# Nanobody substitutions against a TIGR03067 domain-containing protein

The nanobody covers a surface made of strands, loops and a little helix, where hydrophobic side chains lie among polar and charged ones. This surface belongs to a TIGR03067 domain-containing protein from Planctomycetota.

Target sequence: MHRLICVLLLAGACLAAQPSEEAVKKELKLFQGKWEAVAAQGFDGKAPTAVELQLTMLIIEGEKFTMKTGSLDIKATFTVDPTKKPKHIDVFFGDGKDNVMRGIYEIKGDMRKSCFAEPGKDRPDKFRKEKGFMTMEWRQAK

Starting nanobody: QVQLVETGGGLVQPGGSLRLSCTASGFTVPFFFLTWYRQAPGKQRELVAVISSDGGDTNYTDSVRGRFTISRDNTKNMVYLQMNSLKPEDTAVYYCNVLFRGSWGQGTQVTVSS

Modelled complex:
Amino acid sequence: MHRLICVLLLAGACLAAQPSEEAVKKELKLFQGKWEAVAAQGFDGKAPTAVELQLTMLIIEGEKFTMKTGSLDIKATFTVDPTKKPKHIDVFFGDGKDNVMRGIYEIKGDMRKSCFAEPGKDRPDKFRKEKGFMTMEWRQAK
Amino acid sequence: QVQLVETGGGLVQPGGSLRLSCTASGFTVPFFFLTWYRQAPGKQRELVAVISSDGGDTNYTDSVRGRFTISRDNTKNMVYLQMNSLKPEDTAVYYCNVLFRGSWGQGTQVTVSS
């Protein structure tokens, strides 16, 4: 008669799944270091030149992106949820609450790819190389 | 769909000033970084300046730092590039863009010549 209903939270879990801090920390270790741009496609469906890609380096330290392009640095922060399928990534520029790109990512070995919707749009449910979505592919520098 | 139109270019003497304008439209939410690029004849397009959506963060390439100022007016959806102390080396077609956009407009020609 004391069937424990401690599992009530799990029974409703389709609403409230949040990643543990430990799962996020483990995933963030995979992001750390320097990344070279391999491919990109902007929200308008067009790609940068090969030279522009080679001038683009991404440095990740903790939850911070520093994208270096020539002598310019562009900084952002990010969060991940590795428990989603596809895995979720949000990128925040500046300190504005409305300055978020919602995306998905995949890491395989030293390669990482991501796909973002435009700011203010819903997160993509799959990788898309079409107008309205930005894609990036990175190789980890050794 | 984002639309970007550059204006304000022209012919100016060394040491002179110009103010470039860029009208940005097609956003439902202000985009985070608006950019100015330039392309001189026979050279690759280079990033010149960047500004965040709230105008609080700016950066410049070394060759223009201290001479060029990027600004924005979100009530008018405008981005500006104030160019002072112009040099012949600043001669180029100037383009505005949004970070992570691969398309380009027509640009506006700046010619610095005595």
């Amino acid at each position: 008669m004391h069937r424990l209903i401690c599992v009530l939270l799990l029974a409703g879990a389709c609403l409230a799944a949040q990643p543990s801090e430990e799962a996020v920390k483990k995933e963030l270790k995979l992001f750390q270091g320097k990344w070279e741009a391999v491919a990109a496609q902007g929200f308008d469906g067009k790609a940068p030149t090969a030279v522009e890609l080679q001038l683009t380096m991404l440095i990740i330290e903790g939850e911070k992106f520093t994208m270096k392009t020539g002598s310019l640095d562009i900084k952002a922060t990010f969060t991940v949820d590795p428990t989603k399928k596809p895995k979720h990534i949000d990128v925040f520029f500046g300190d504005g609450k409305d300055n978020v790109m919602r995306g998905i990512y995949e890491i395989k070995g030293d390669m990482r790819k991501s796909c973002f919707a435009e700011p203010g749009k819903d997160r993509p449910d799959k990788f898309r190389k079409e107008k309205g979505f930005m894609t990036m592919e990175w190789r980890q520098a050794k | 769909q984002v639309q970007l139109v550059e204006t304000g270019g022209g012919l100016v003497q060394p040491g002179g000033s110009l103010r470039l304008s860029c009208t940005a439209s097609g956003f439902t939410v202000p985009f985070f970084f608006l950019t100015w690029y330039r392309q001189a004849p026979g050279k690759q397009r280079e990033l010149v300046a960047v500004i965040s959506s709230d105008g609080g963060d700016t950066n410049y390439t070394d060759s223009v730092r201290g001479r060029f100022t990027i600004s924005r007016d979100n009530t008018k959806n405008m981005v500006y590039l104030q160019m002072n102390s112009l040099k012949p080396e600043d001669t180029a077609v100037y383009y505005c863009n949004v970070l992570f956009r691969g398309s380009w407009g027509q640009g506006t020609q700046v010619t610095v010549s005595s």

Numbering runs sequentially along each chain, without an antibody scheme. All structures and binding changes are computed predictions, not measurements. Each round modifies the best design so far, called the parent.

## Round 1: S52->H and R101->Y

What follows when the binder takes S52->H in CDR2 and R101->Y in CDR3?

Predicted affinity is higher, and both substitutions are kept. Binder R101 forms a salt bridge with target D44, whereas Y101 lies against target F43 and D44 and hydrogen-bonds to E118. Binder S52 has no stable contact, and H52 only grazes target F93, G94 and N99. CDR1 also gains contacts with target E118 and M101. Neither substitution can be credited alone here.

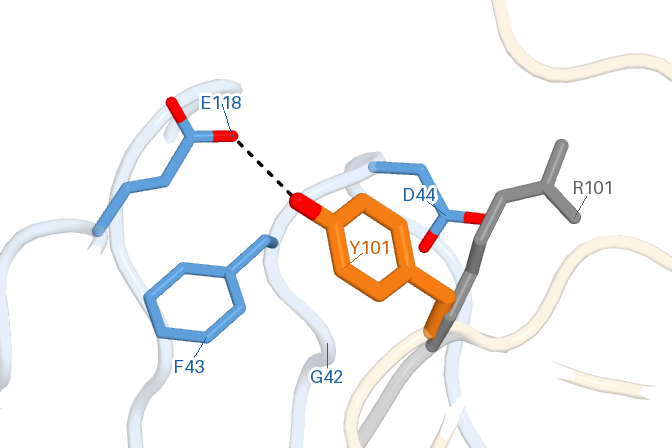
R101->Y with target G42, F43, D44 and E118, showing the old side chain in gray, the new in orange and target residues in blue. Dashes in these pictures mark polar contacts in a single prediction; the text counts only contacts that most of the models share.

## Round 2: Y101->K

How does the binder fare with Y101->K in CDR3?

Predicted affinity is far lower, so tyrosine stays. Lysine makes a salt bridge with target D44 but gives up tyrosine's contacts with target F43 and E118. Hydrogen bonds from binder T28 to target E118 and binder N59 to target D73 also disappear. Charge pairing seems a poor replacement for the ring and its hydroxyl.

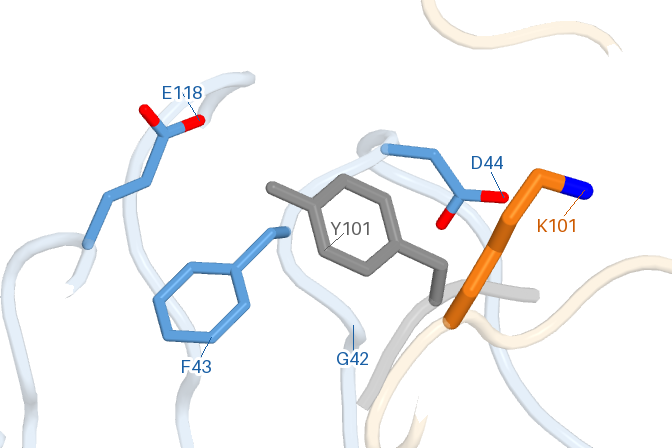
Y101->K beside target G42, F43, D44 and E118.

## Round 3: F100->V

What does F100->V do in the binder's CDR3?

It leaves predicted affinity much lower, and the parent stands. Binder F100 nestles among target F43, M67, F93, M101 and M134, with a hydrogen bond between its backbone and that of F43. The variant cannot be placed reliably, so its contacts are unknown, but valine is probably too small for this hydrophobic pocket.

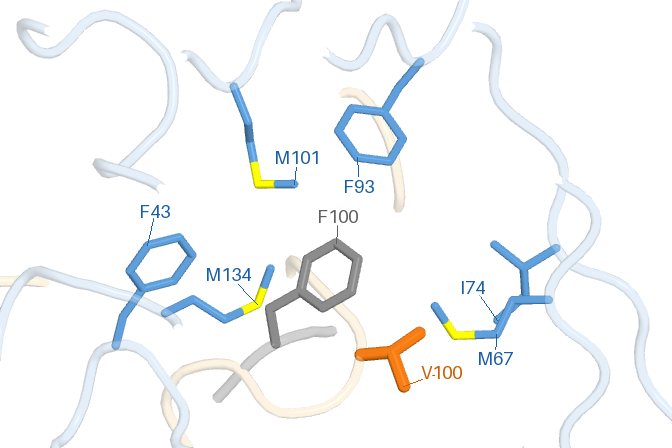
F100->V with target F43, M67, I74, F93, M101 and M134.

## Round 4: S103->P

Further along the binder's CDR3, what comes of S103->P?

The variant has far lower predicted affinity and is dropped. Binder S103 hydrogen-bonds to target D44 through both backbone and side chain. No trustworthy arrangement emerges with proline, which lacks the hydroxyl and the amide hydrogen and may also distort the loop.

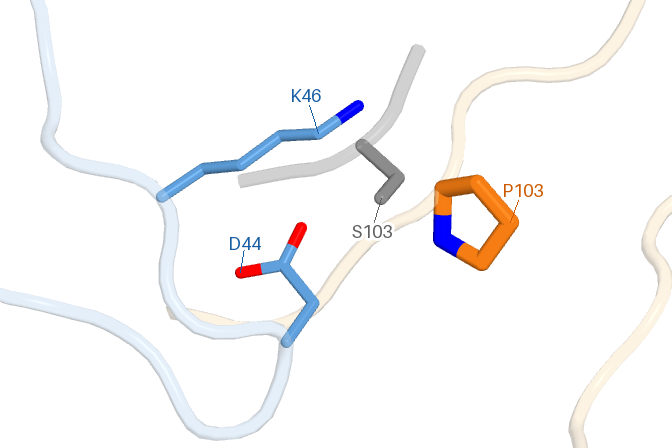
S103->P near target D44 and K46.

## Round 5: F33->V

How does F33->V in the binder's CDR1 compare with the parent?

Predicted affinity is higher, making this the new parent. Binder F33 touches target I74 and F93, while valine keeps only F93. Binder L99 now reaches target F93 too, although binder V29 loses target E118. The smaller side chain may let its neighbors settle closer.

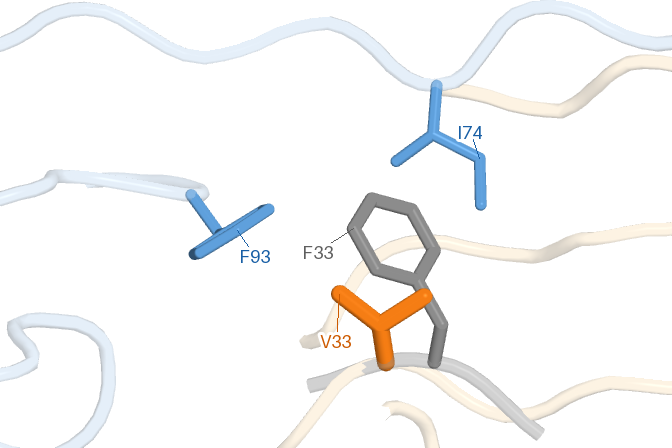
F33->V with target I74 and F93.

## Round 6: F100->L

What is the effect of F100->L in the binder's CDR3?

Predicted affinity is lower, so phenylalanine remains. Leucine preserves the backbone bond to target F43 and the packing against F43, M101 and M134, but misses target M67 and F93. It apparently fills only part of the space that the ring spans.

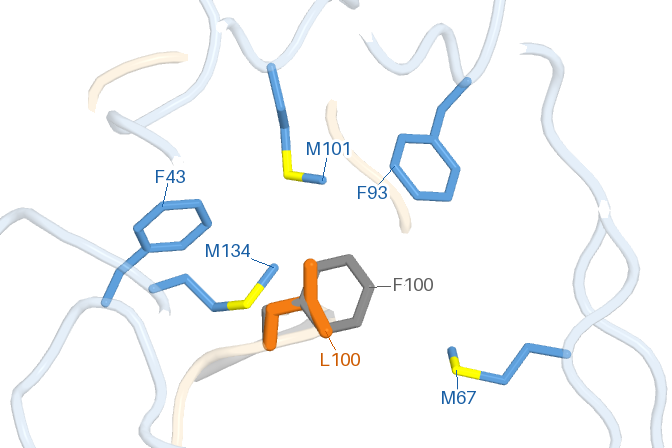
F100->L among target F43, M67, F93, M101 and M134.

## Round 7: L34->G

What happens with L34->G in the binder's CDR1?

Glycine gives higher predicted affinity and is carried forward. Neither residue contacts the target consistently, so direct contacts do not explain the result. Elsewhere, binder T28 gains target G120, binder Y101 packs against target E118, and binder D54 approaches the similarly charged target D95. A shift in loop shape is possible.

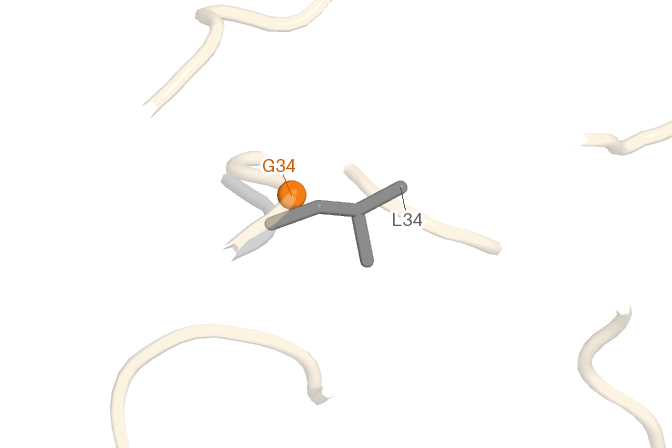
L34->G, with no target residue close enough to draw.

## Round 8: F32->D

How does the binder respond to F32->D in CDR1?

Its predicted affinity is much lower, and the parent is retained. Binder F32 rests on target F93, M101 and P119, but aspartate reaches only P119. Binder T28, V29 and Y101 also lose contacts, though binder H52 gains a hydrogen bond to the backbone of target G94. A short, charged group likely suits this nonpolar patch poorly.

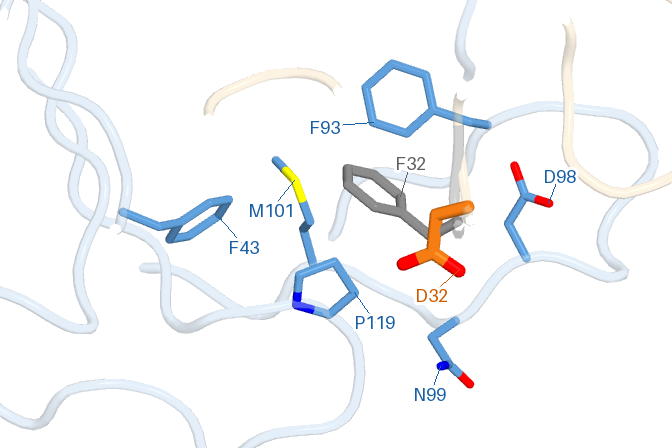
F32->D with target F43, F93, D98, N99, M101 and P119.

## Round 9: Y101->E

Where does Y101->E in CDR3 leave the binder?

Predicted affinity is lower, and the substitution is discarded. Tyrosine lies against target F43, D44 and E118, while glutamate touches only D44, bringing negative charges together. Since lysine also falls short here, the missing ring may matter beyond any repulsion.

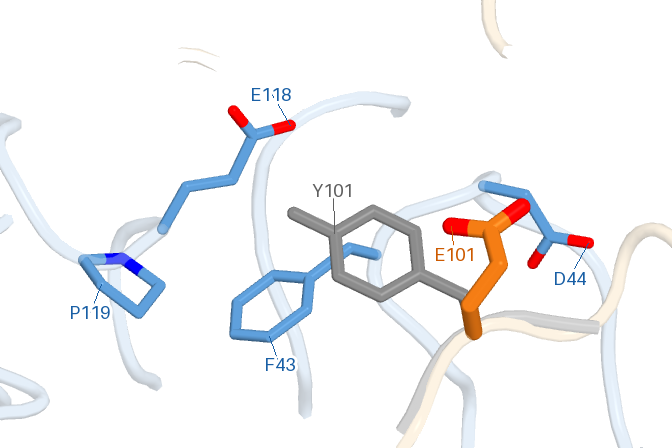
Y101->E beside target F43, D44, E118 and P119.

## Round 10: S53->R and F100->L

What results from pairing S53->R in the binder's CDR2 with F100->L in CDR3?

Together they give far lower predicted affinity, and neither is kept. In the parent, binder S53 hydrogen-bonds to target N99 and binder F100 fills the hydrophobic pocket. The variant's placement is too uncertain to read. Leucine is unfavorable alone in an earlier parent, and arginine's share is unknown.

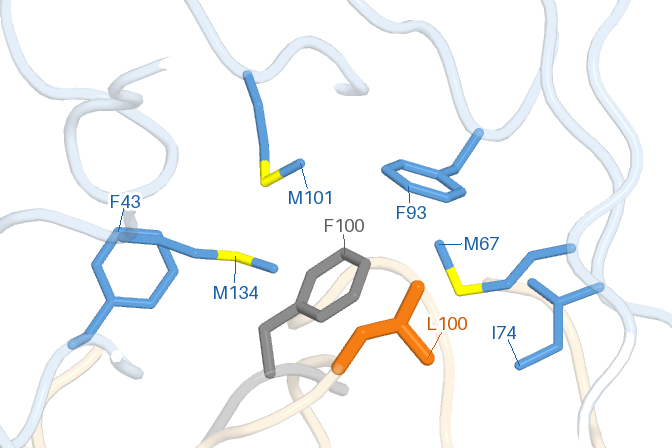
F100->L with target F43, M67, I74, F93, M101 and M134.

## Round 11: F32->Y

What does the binder's CDR1 make of F32->Y?

Predicted affinity is about the same, and the parent keeps phenylalanine. Tyrosine holds on to target F93 and P119 but not M101, while the backbone of binder D62 gains a hydrogen bond to target S71. Either aromatic ring appears acceptable.

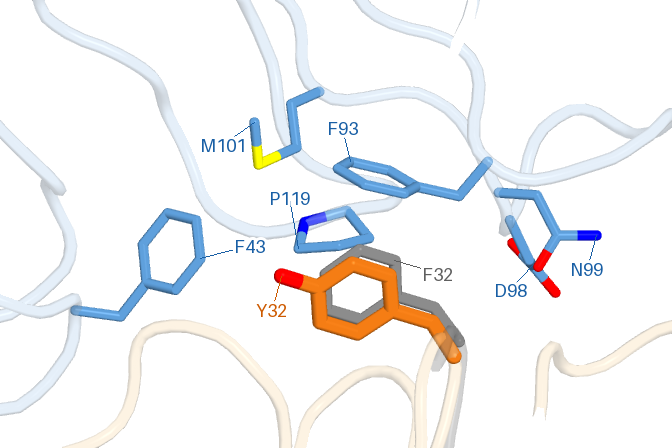
F32->Y near target F43, F93, D98, N99, M101 and P119.

## Round 12: D54->Y and Y101->L

How do D54->Y in the binder's CDR2 and Y101->L in CDR3 fare together?

Predicted affinity is far lower, leaving the parent in place. Binder Y54 touches target G94 and removes a negative charge near target D95. Binder L101, however, only brushes target F43 and D44 and loses E118. That fits a preference for tyrosine at binder position 101, though the two effects cannot be separated.

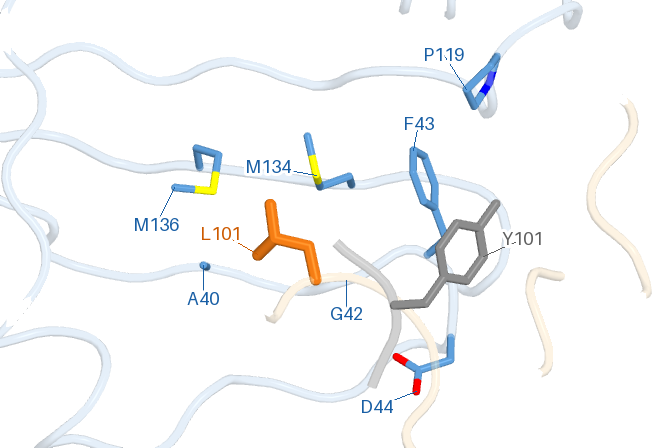
Y101->L with target residues including F43, D44, P119 and M134.

## Round 13: P30->K, F32->Y and S53->P

What happens when the binder combines P30->K and F32->Y in CDR1 with S53->P in CDR2?

The combination has higher predicted affinity and becomes the parent. Binder position 30 has no lasting contact before or after. Binder Y32 keeps target P119 and trades F93 and M101 for a hydrogen bond to target E118. Binder P53 loses serine's hydrogen bond to target N99 but sits against both N99 and F93.

Nearby, binder D54 now hydrogen-bonds to target N99, and binder F31 meets target D98 and N99, while binder T28 and V29 lose contacts. Because F32->Y alone is neutral, the gain presumably needs at least one of the other substitutions.

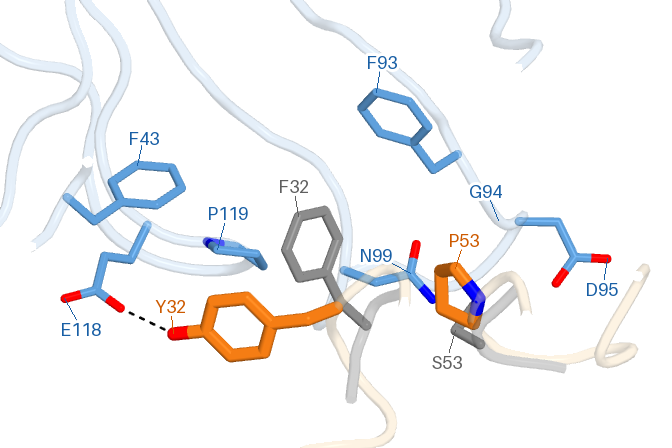
F32->Y and S53->P with target F43, F93, G94, D95, N99, E118 and P119.

## Round 14: S103->H

What follows from S103->H in the binder's CDR3?

Predicted affinity is essentially unchanged, and serine stays. Histidine loses the side-chain hydrogen bond to target D44 but preserves the backbone one. Set beside the proline result, this suggests that the backbone matters more than the hydroxyl.

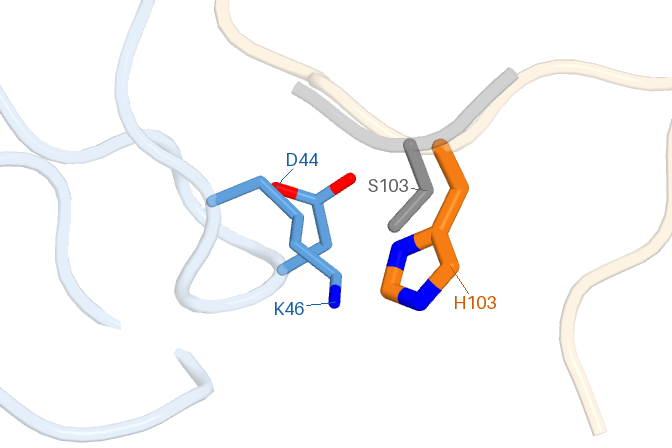
S103->H beside target D44 and K46.

## Round 15: Y32->T and P53->L

How does the binder do with Y32->T in CDR1 and P53->L in CDR2?

Predicted affinity is much lower, so both are set aside. Threonine still touches target P119 but lacks tyrosine's bond to target E118. Leucine loses proline's contacts with target F93 and N99 and finds no stable replacement. Either loss could be responsible.

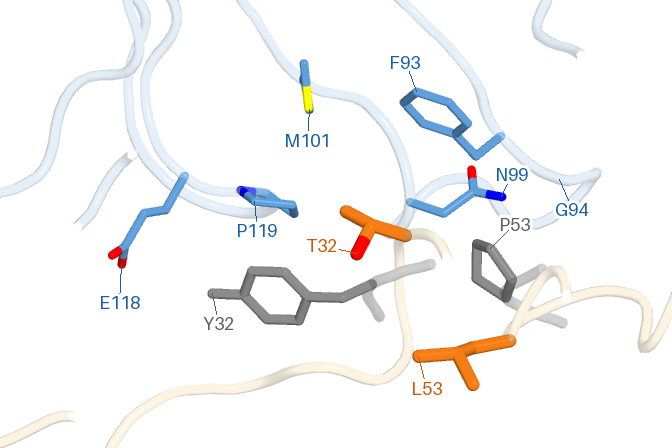
Y32->T and P53->L with target F93, G94, N99, M101, E118 and P119.

## The resulting design

The best design comes from round 13, with a confidently modelled interface and far higher predicted affinity than the start. It carries P30->K, F32->Y, F33->V, L34->G, S52->H, S53->P and R101->Y.

Final nanobody: QVQLVETGGGLVQPGGSLRLSCTASGFTVKFYVGTWYRQAPGKQRELVAVIHPDGGDTNYTDSVRGRFTISRDNTKNMVYLQMNSLKPEDTAVYYCNVLFYGSWGQGTQVTVSS

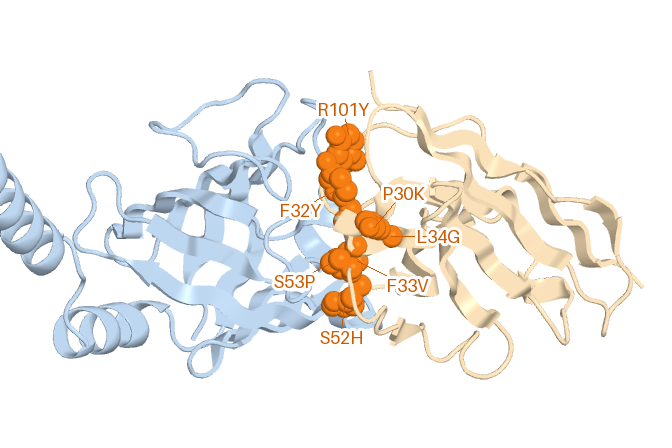
The final complex, with the target pale blue, the binder pale orange and side chains that differ from the start as orange spheres.

## What this target wants

In the binder's CDR3, the predictions favor phenylalanine at 100 to fill the pocket of target F43, M67, F93, M101 and M134. They also favor tyrosine at 101, against target F43, D44 and E118, and a backbone at 102 and 103 that can hydrogen-bond to target D44.

In CDR1, they favor an aromatic ring at 32 beside target P119, compact valine at 33 against target F93, and glycine over leucine at 34. In CDR2, binder H52 and P53 sit by target F93, though both are supported only in combinations. Binder L47, V50, N59 and L99 cover the target strand from L72 to I74 and remain untested.

The predictions argue against smaller aliphatic side chains at binder position 100, lysine or glutamate at 101, aspartate at 32 and proline at 103.